Biochemist: The target is the non-repeat region of a UDP-3-O-[3-hydroxymyristoyl] glucosamine N-acyltransferase, from a marine sediment metagenome. The binder is a 90-residue minibinder.
Target sequence: MEKSLRELAELVEGRIERDGSVKVKGVAKVEEAKKGEITLAISEKFLHKARQSQASAVIVPLGVKDFSKPVIQVKNPRLAFAQVLELFAPQPPRPSGIHWWSPFKSLSLFPKILEFYLPYSS
Starting binder sequence: DAKFLKEMRAEGKKLAKYFEALAAKAKKKGDEEAIQKAKKAMEDFFKKTNKIFRKADKEGGISDDEENEALNILLDAHKSYAKYYKKITN

Folding the sequences together gives this model.
């Protein structure tokens, strides 16, 4: 699956700087991003790494200007990164109609993991 | 940052539902090994992220490096999901 940077910016409600027609086929860590991949950089340390990477595009906070690569500037870079990850994730197989596994504990494969992940007051 | 932790918990819950659906398909195929691998991957994800969350709650915040680590753990979990998706649906 390929998406243009413009399509990704619409999904995350971000602003593009530079070429919005750049094609993105996946997401990668800044240290291993290749051509065709988008990565995330929030702090100055990681912005420097992203500038040196082979990433085709970078998700960055508002106010990052004159980045040497195409960027999507967003208010919430962490949320935007998660949205792009979900976009590239294959949709789970589901039975049609009612989510029989979701409201019934006996159908869930990971009931204690979900409880453990949540804070006490859920 | 409390907002970051809340967002990470929400994304982890979505991913858990994705893994559950994938494991259900593996069970329907009778692929017990794929079920256990999906379960292990999700347990590892929760273990790693809960460690960061507990430390952040205790310290009242999260550092830039801890934030980057949490996001990388989320990315790794999504890549594991995509990998098992291909194996189970092929």
């Amino acid at each position: 699956m390929e998406k243009s940077l413009r399509e990704l910016a619409e999904l995350v409600e971000g602003r593009i700087e530079r070429d919005g027609s750049v094609k993105v086929k996946g997401v990668a860590k800044v240290e291993e991003a290749k051509k065709g991949e988008i990565t995330l950089a929030i702090s100055e340390k990681f912005l420097h790494k992203a500038r040196q990477s082979q990433a085709s595009a970078v998700i960055v906070p508002l106010g990052v200007k004159d980045f040497s690569k195409p960027v999507i500037q967003v208010k919430n870079p962490r949320l935007a990164f998660a949205q792009v990850l979900e976009l590239f994730a294959p949709q789970p197989p589901r039975p049609s109609g009612i989510h029989w596994w979701s409201p019934f504990k006996s159908l869930s494969l990971f009931p204690k993991i979900l409880e453990f992940y949540l804070p006490y007051s859920s | 940052d409390a907002k970051f932790l809340k967002e990470m918990r929400a994304e982890g819950k979505k991913l858990a539902k994705y893994f559950e659906a994938l494991a259900a398909k593996a069970k329907k195929k009778g692929d017990e090994e794929a079920i256990q691998k999906a379960k292990k991957a999700m347990e590892d994800f929760f273990k790693k992220t809960n460690k960061i969350f507990r430390k952040a709650d205790k310290e009242g915040g999260i550092s830039d490096d801890e934030e980057n680590e949490a996001l990388n753990i989320l990315l790794d979990a999504h890549k594991s999901y995509a990998k098992y998706y291909k194996k189970i649906t092929n």
How does the starting design sit?

Structural biologist: Its three helices share the work. Helix 3 does much of it: L71 and L75 lie against the target's R78 and F81, D65 and D76 form salt bridges with K45 and K29, and Y81 meets A89 and P90. Helix 1 runs from R78 past E86 to the prolines P92 and P93, while helix 2 covers F110, I113, F116 and Y117. Every structure and every effect on binding here is a model's reasonable guess, not a laboratory measurement.

Biochemist: Step 1 makes three edits to that parent: A23I, F46I and D65W. A23 in helix 1 only grazes L109, F46 in helix 2 sits against I113 and Y117, and D65 in helix 3 has its salt bridge with K45. What happens?

Structural biologist: Predicted affinity falls, so the parent stays. The binder shifts; I46 now rests on F110, while I23 and W65 hold nothing on the target. Losing D65's charge opposite K45 probably hurts, but the three edits can't be separated.

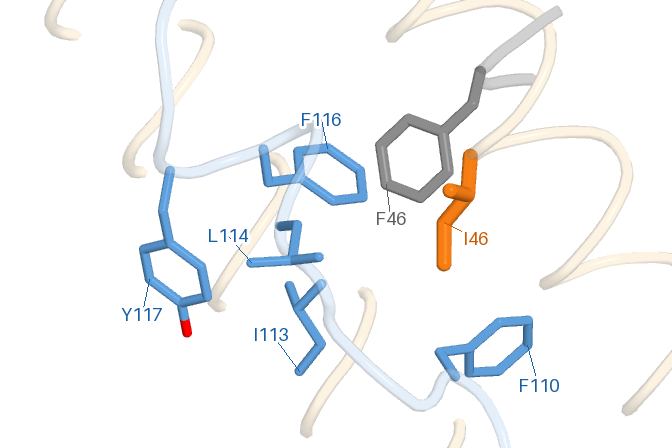
Close-up of F46I, with the old side chain in gray, the new one in orange and target residues F110, I113, L114, F116 and Y117 in blue. These views use one predicted model apiece and draw its polar contacts as dashes; a bond that most other predictions lack is treated as absent in the text.

Biochemist: Step 2 combines N50D, E67Q and Y81R. N50 in helix 2 touches F116. E67 in helix 3 lies along R78 and forms a salt bridge with it. Y81, also in helix 3, contacts A89 and P90, and its side chain H-bonds to the backbone of P90.

Structural biologist: Predicted affinity is lower, and the parent is kept. The model can't place this complex with confidence, so there are no new contacts to interpret. One likely factor is that E67Q removes the negative charge facing R78, though any of the three edits could matter.

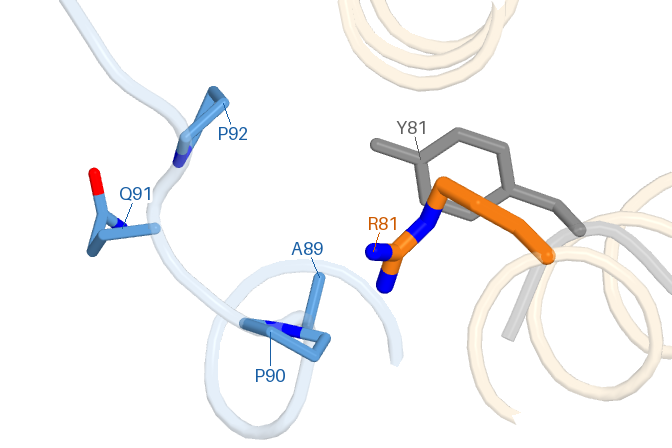
Close-up of Y81R, with target residues A89, P90, Q91 and P92.

Biochemist: Step 3 pairs A23G with E67F. That puts an aromatic ring where E67 meets R78, and glycine where A23 grazes L109.

Structural biologist: Predicted affinity falls a long way, and the parent is unchanged. Again the placement is too uncertain to read contacts from. F67 can't form a salt bridge with R78, but glycine can also loosen a helix, so the blame stays shared.

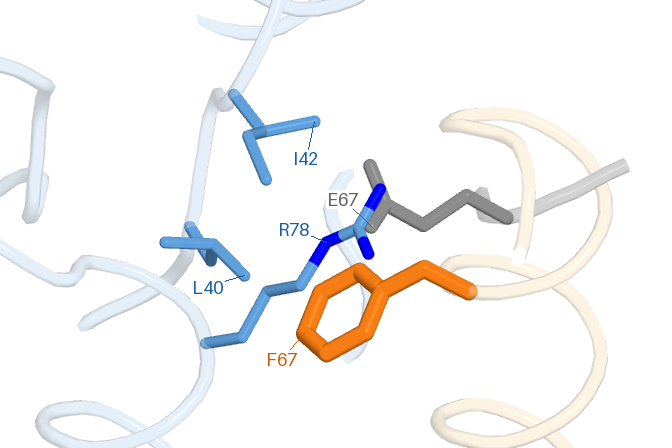
Close-up of E67F, with target residues L40, I42 and R78.

Biochemist: Step 4 is a single edit, L22F. L22 is in helix 1, at the margin of P93.

Structural biologist: Predicted affinity is about the same, so the parent remains. F22 still only skims P93, which probably explains why the larger ring adds little. Elsewhere E7 gains a salt bridge with R78, while K39 and E43 lose their contacts with F110 and I113.

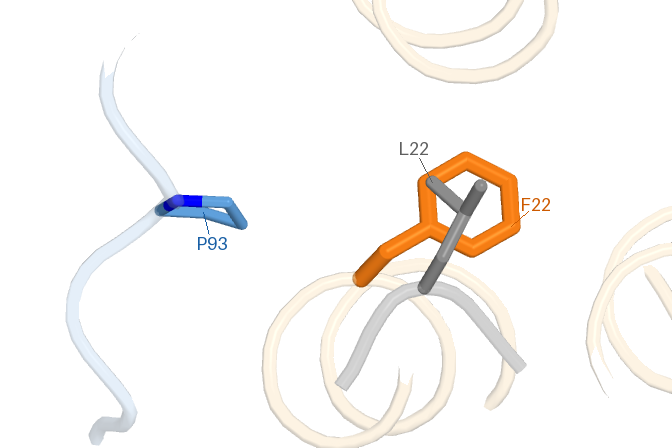
Close-up of L22F, with target residue P93.

Biochemist: Step 5 joins K39Q to E67M. K39 in helix 2 lies against F110, and E67 still has both its contact and its salt bridge with R78.

Structural biologist: Predicted affinity barely moves, and the parent carries on. In a shifted pose, Q39 reaches F104 and L107, and M67 stays against R78 without the salt bridge. Methionine's long nonpolar side chain may make up for some of the lost charge, so a negative charge at 67 looks useful rather than essential.

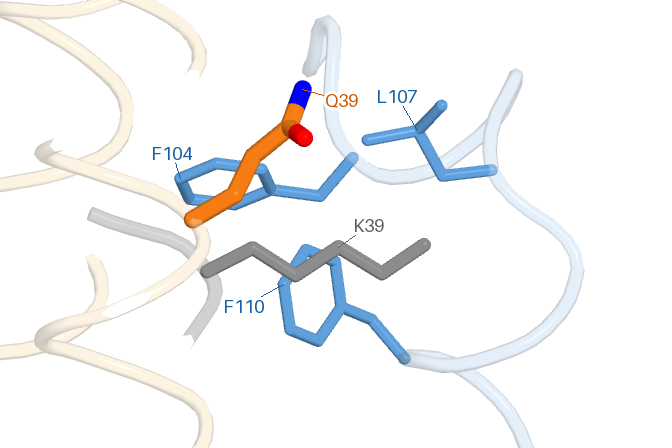
Close-up of K39Q, with target residues F104, L107 and F110.

Biochemist: Step 6 is K13E alone, a reversal of charge in helix 1. K13 has only slight contact with Y117 and L118.

Structural biologist: Predicted affinity is lower, and the parent holds. E13 touches nothing on the target, and E43 lets go of I113. The contacts gained and lost don't really explain the drop.

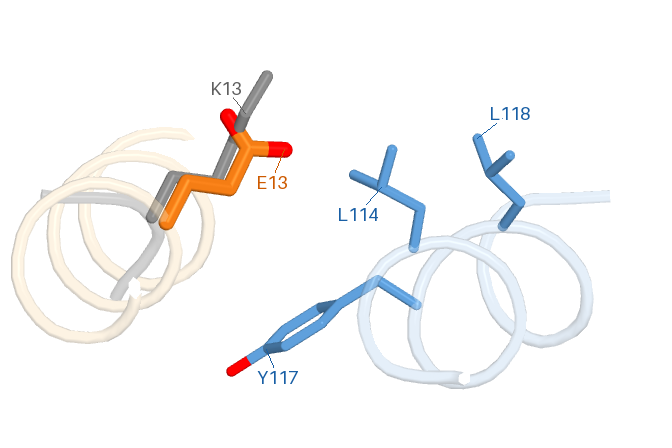
Close-up of K13E, with target residues L114, Y117 and L118.

Biochemist: Step 7 brings I62F and Y85H. I62 is in a loop and away from the target; Y85, late in helix 3, rests on P90.

Structural biologist: Predicted affinity rises by a wide margin, and both edits enter the parent. H85 keeps P90 and its side chain adds an H-bond to the backbone of Q91, a polar contact that plausibly helps. F62 still touches nothing, yet the whole pose shifts, with A21 and L22 now against P93, so the gain can't be assigned to H85 alone.

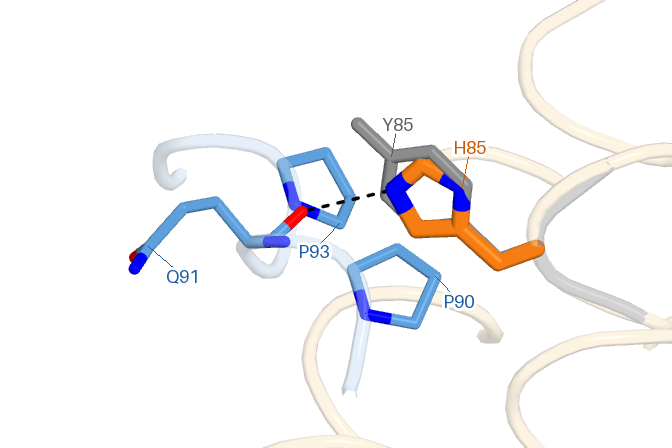
Close-up of Y85H, with the old binder laid onto the new pose and target residues P90, Q91 and P93.

Biochemist: Step 8 adds A38M, T49V and T89V to that new parent. A38 in helix 2 just reaches F104, while T49 in helix 2 and T89 in helix 3 have no lasting contact.

Structural biologist: Predicted affinity is higher, and all three edits are carried forward. V49 now sits against F116 and V89 against P93, while M38 reaches F104 no better than alanine did. Swapping a polar side chain for a nonpolar one beside nonpolar residues probably helps, though the edits weren't tested apart.

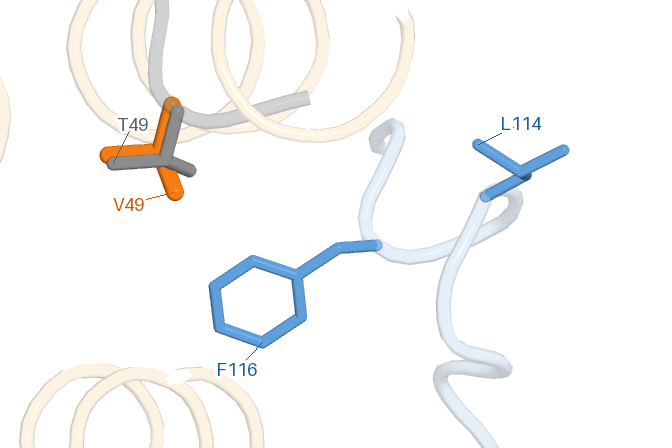
Close-up of T49V, with target residues L114 and F116.

Biochemist: Step 9 is E11F alone. E11 in helix 1 touches A82 but lies near the target's E86, which carries the same charge.

Structural biologist: Predicted affinity rises again, and F11 joins the parent. The ring contacts R78, L79 and A82, and in the shifted pose N68 and N72 both H-bond to E31. Trading a repelled charge for a nonpolar ring is the likely reason, and here no other edit competes for the credit.

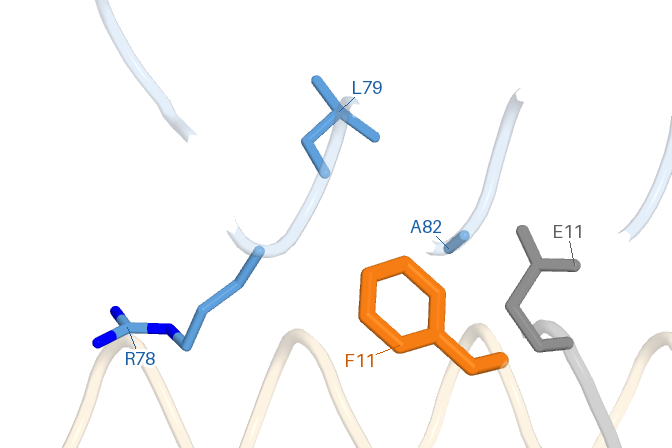
Close-up of E11F, with target residues R78, L79 and A82.

Biochemist: Step 10 is D57G. D57 is in helix 2 and H-bonds to S121.

Structural biologist: Predicted affinity is about the same, so the parent keeps D57. G57 has no side chain to replace that H-bond and merely brushes P119. The bond seems to contribute little in this model.

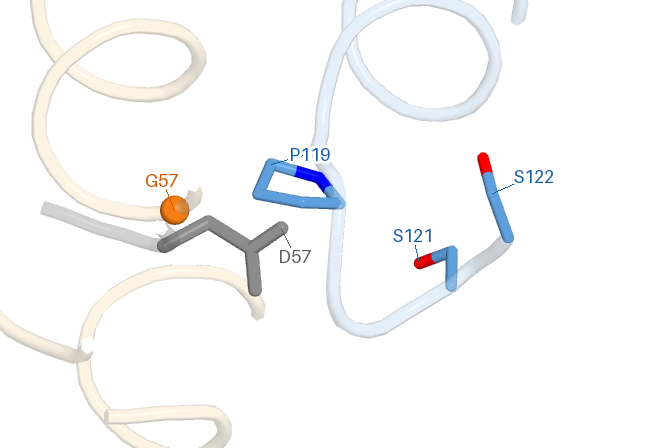
Close-up of D57G, with target residues P119, S121 and S122.

Biochemist: Step 11 makes two edits in helix 3, L71N and A82M. L71 fills a spot between L40, R78 and F81; A82 rests on P90.

Structural biologist: Predicted affinity drops sharply, and the parent stands. N71 keeps only L40, and M82 has a weaker hold on P90, with a light touch on F88. F11 also leaves R78 and L79, and E7 loses its salt bridge with R78. A polar side chain suits the nonpolar L40 and F81 poorly, but A82M may share the blame.

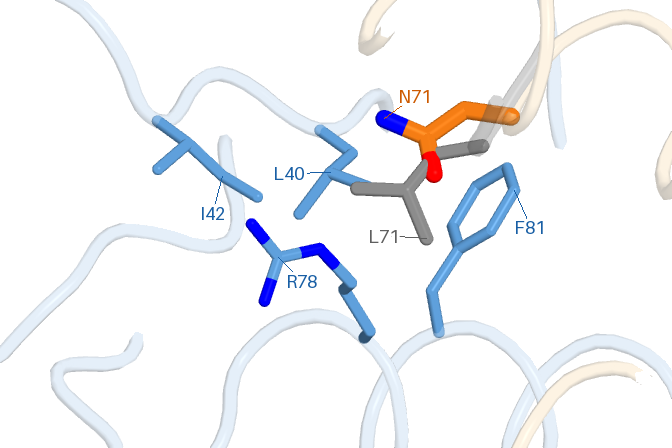
Close-up of L71N, with target residues L40, I42, R78 and F81.

Biochemist: Step 12 combines L5F and Y81L. L5 in helix 1 touches Y120, and Y81 has its contacts with A89 and P90 plus the H-bond to P90's backbone.

Structural biologist: Predicted affinity is much lower, and the parent is retained. L81 keeps P90 but can't make the H-bond, and F5 loses Y120. The pose moves, E7 ends up near the like-charged E86, and R78 again loses both E7 and F11. Losing tyrosine's polar group is a plausible part of the cause, but not a proven one.

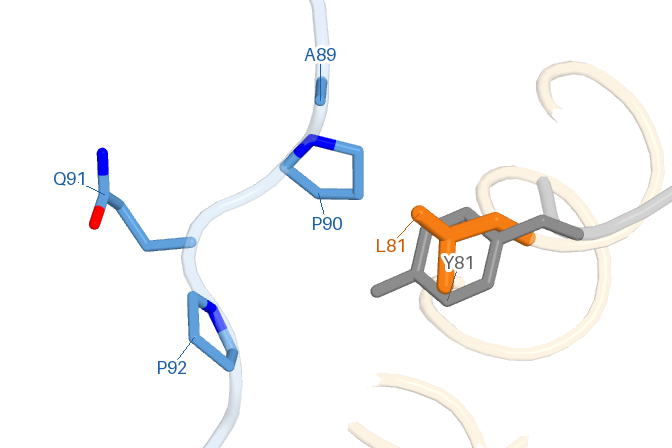
Close-up of Y81L, with target residues A89, P90, Q91 and P92.

Biochemist: Step 13 is E20D, which shortens a side chain in helix 1 but keeps its charge. E20 contacts W100 and F110.

Structural biologist: Predicted affinity holds level, and the parent doesn't change. D20 turns to S108, and its side chain H-bonds to the backbone of L109; nearby, A16 picks up F110 and F19 picks up L109. New contacts seem to offset the lost ones.

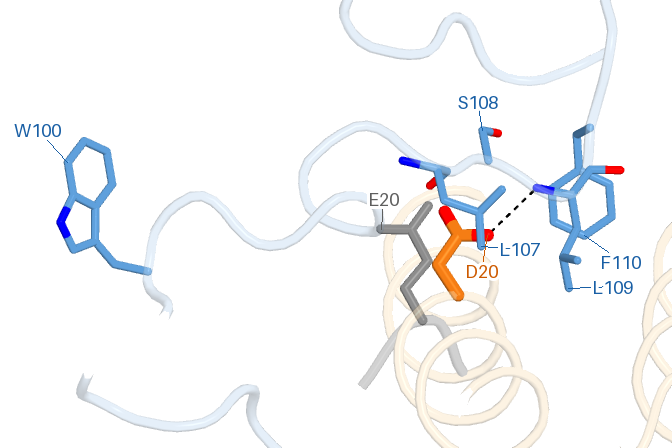
Close-up of E20D, with target residues W100, L107, S108, L109 and F110.

Biochemist: Step 14 places two nonpolar residues in helix 2, E43I and R54L. In the current parent, neither E43 nor R54 has a lasting contact.

Structural biologist: Predicted affinity is essentially unchanged, and the parent stays. L54 settles against Y120, but I43 only skims F110, and E67 loses some of its contact with R78. The added nonpolar contact is probably too small to matter.

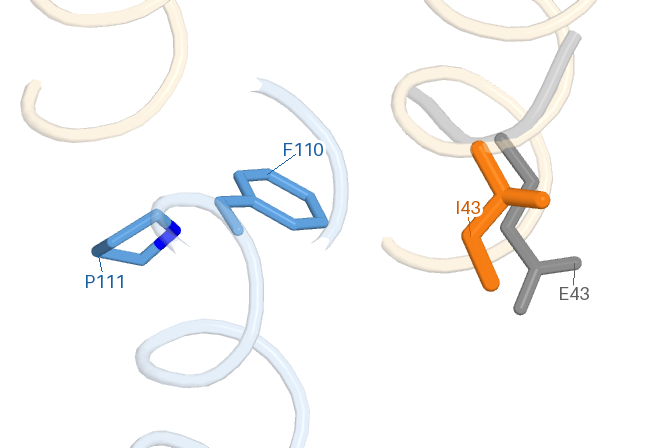
Close-up of E43I, with target residues F110 and P111.

Biochemist: Step 15 is D76K alone. D76 in helix 3 forms a salt bridge with K29.

Structural biologist: Predicted affinity falls steeply, and D76 remains in the parent. K76 has no hold on the target, and E7 and F11 both lose R78. Two positive charges would repel here, which is the likely reason.

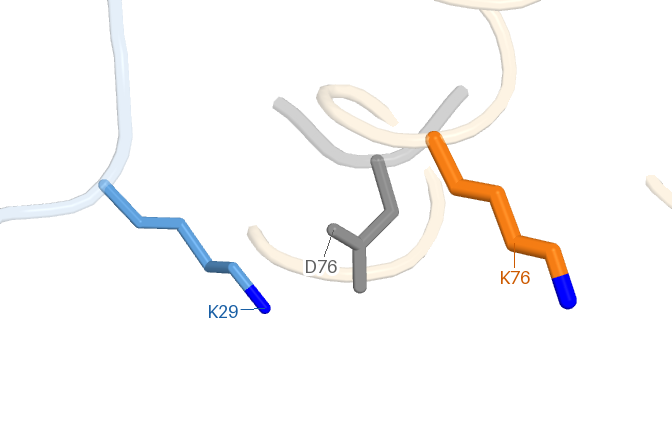
Close-up of D76K, with target residue K29.

Biochemist: Step 16 combines F4Y, K39F and H85N. F4 in helix 1 sits against R78, K39 grazes L109 and F110, and H85 contacts P90 and H-bonds through its side chain to the backbone of Q91.

Structural biologist: Predicted affinity is far lower, so the parent is kept. Y4 still meets R78, N85 repeats both of H85's contacts, and F39 gains L107. The edited positions therefore don't explain the fall. What does change is the pose: E7 loses its salt bridge with R78, and F11 leaves R78 and L79 for L85.

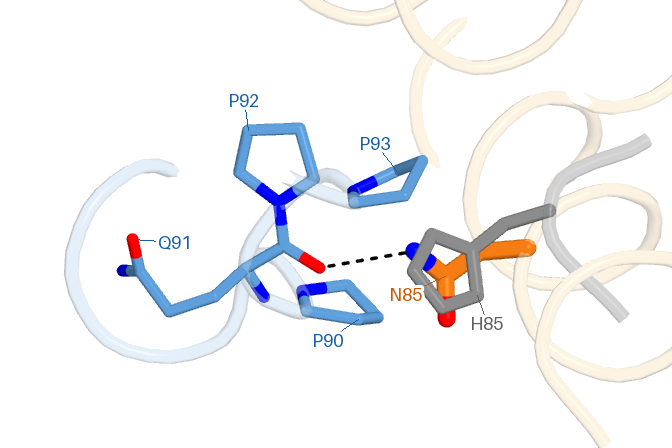
Close-up of H85N, with target residues P90, Q91, P92 and P93.

Biochemist: Which design comes out best?

Structural biologist: The parent from step 9, carrying I62F, Y85H, A38M, T49V, T89V and E11F. Its predicted affinity is far higher than the starting design's.
Best binder sequence: DAKFLKEMRAFGKKLAKYFEALAAKAKKKGDEEAIQKMKKAMEDFFKKVNKIFRKADKEGGFSDDEENEALNILLDAHKSYAKYHKKIVN

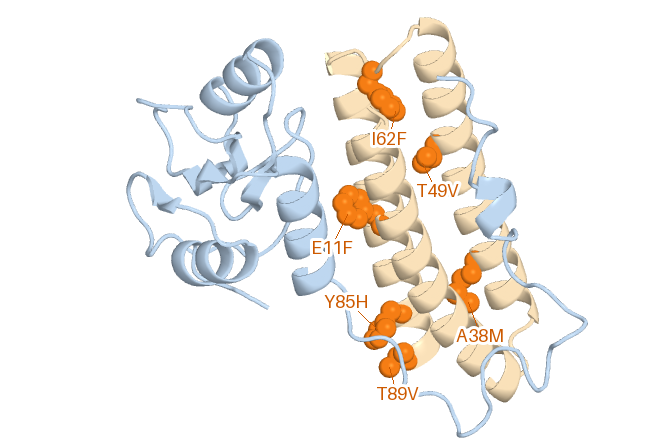
The whole final complex, with the target in pale blue, the binder in pale orange and the side chains that differ from the start as orange spheres.

Biochemist: So what does this target want from a binder?

Structural biologist: The predictions favor matching its charges first. K29 wants a negative partner, and D76 is the clearest case, since its reversal was tested alone. K45 probably wants D65, though that edit came with others. R78 is a hub, met by F4, E7, F11, E67 and L71, and each of the four steep falls after step 9 comes with E7 and F11 losing it. At 67, glutamate is the safe choice, and methionine appears tolerable.

Next come the nonpolar surfaces. An aromatic ring at 11 suits L79 and A82 and avoids a negative charge beside E86. Leucine at 71 looks right for L40 and F81, and valines at 49 and 89 for F116 and P93, although those edits were never isolated. Near P90, the predictions favor side chains that pair nonpolar contact with an H-bond, such as Y81 and H85, but the evidence there is also mixed with other edits.

Avoid a positive charge facing K29, and be wary of polar replacements at 71 and of reversing the charge at K13, even though the contacts don't explain that last one. Positions 20, 22 and 57 tolerated the single edits tried, so they offer less to gain.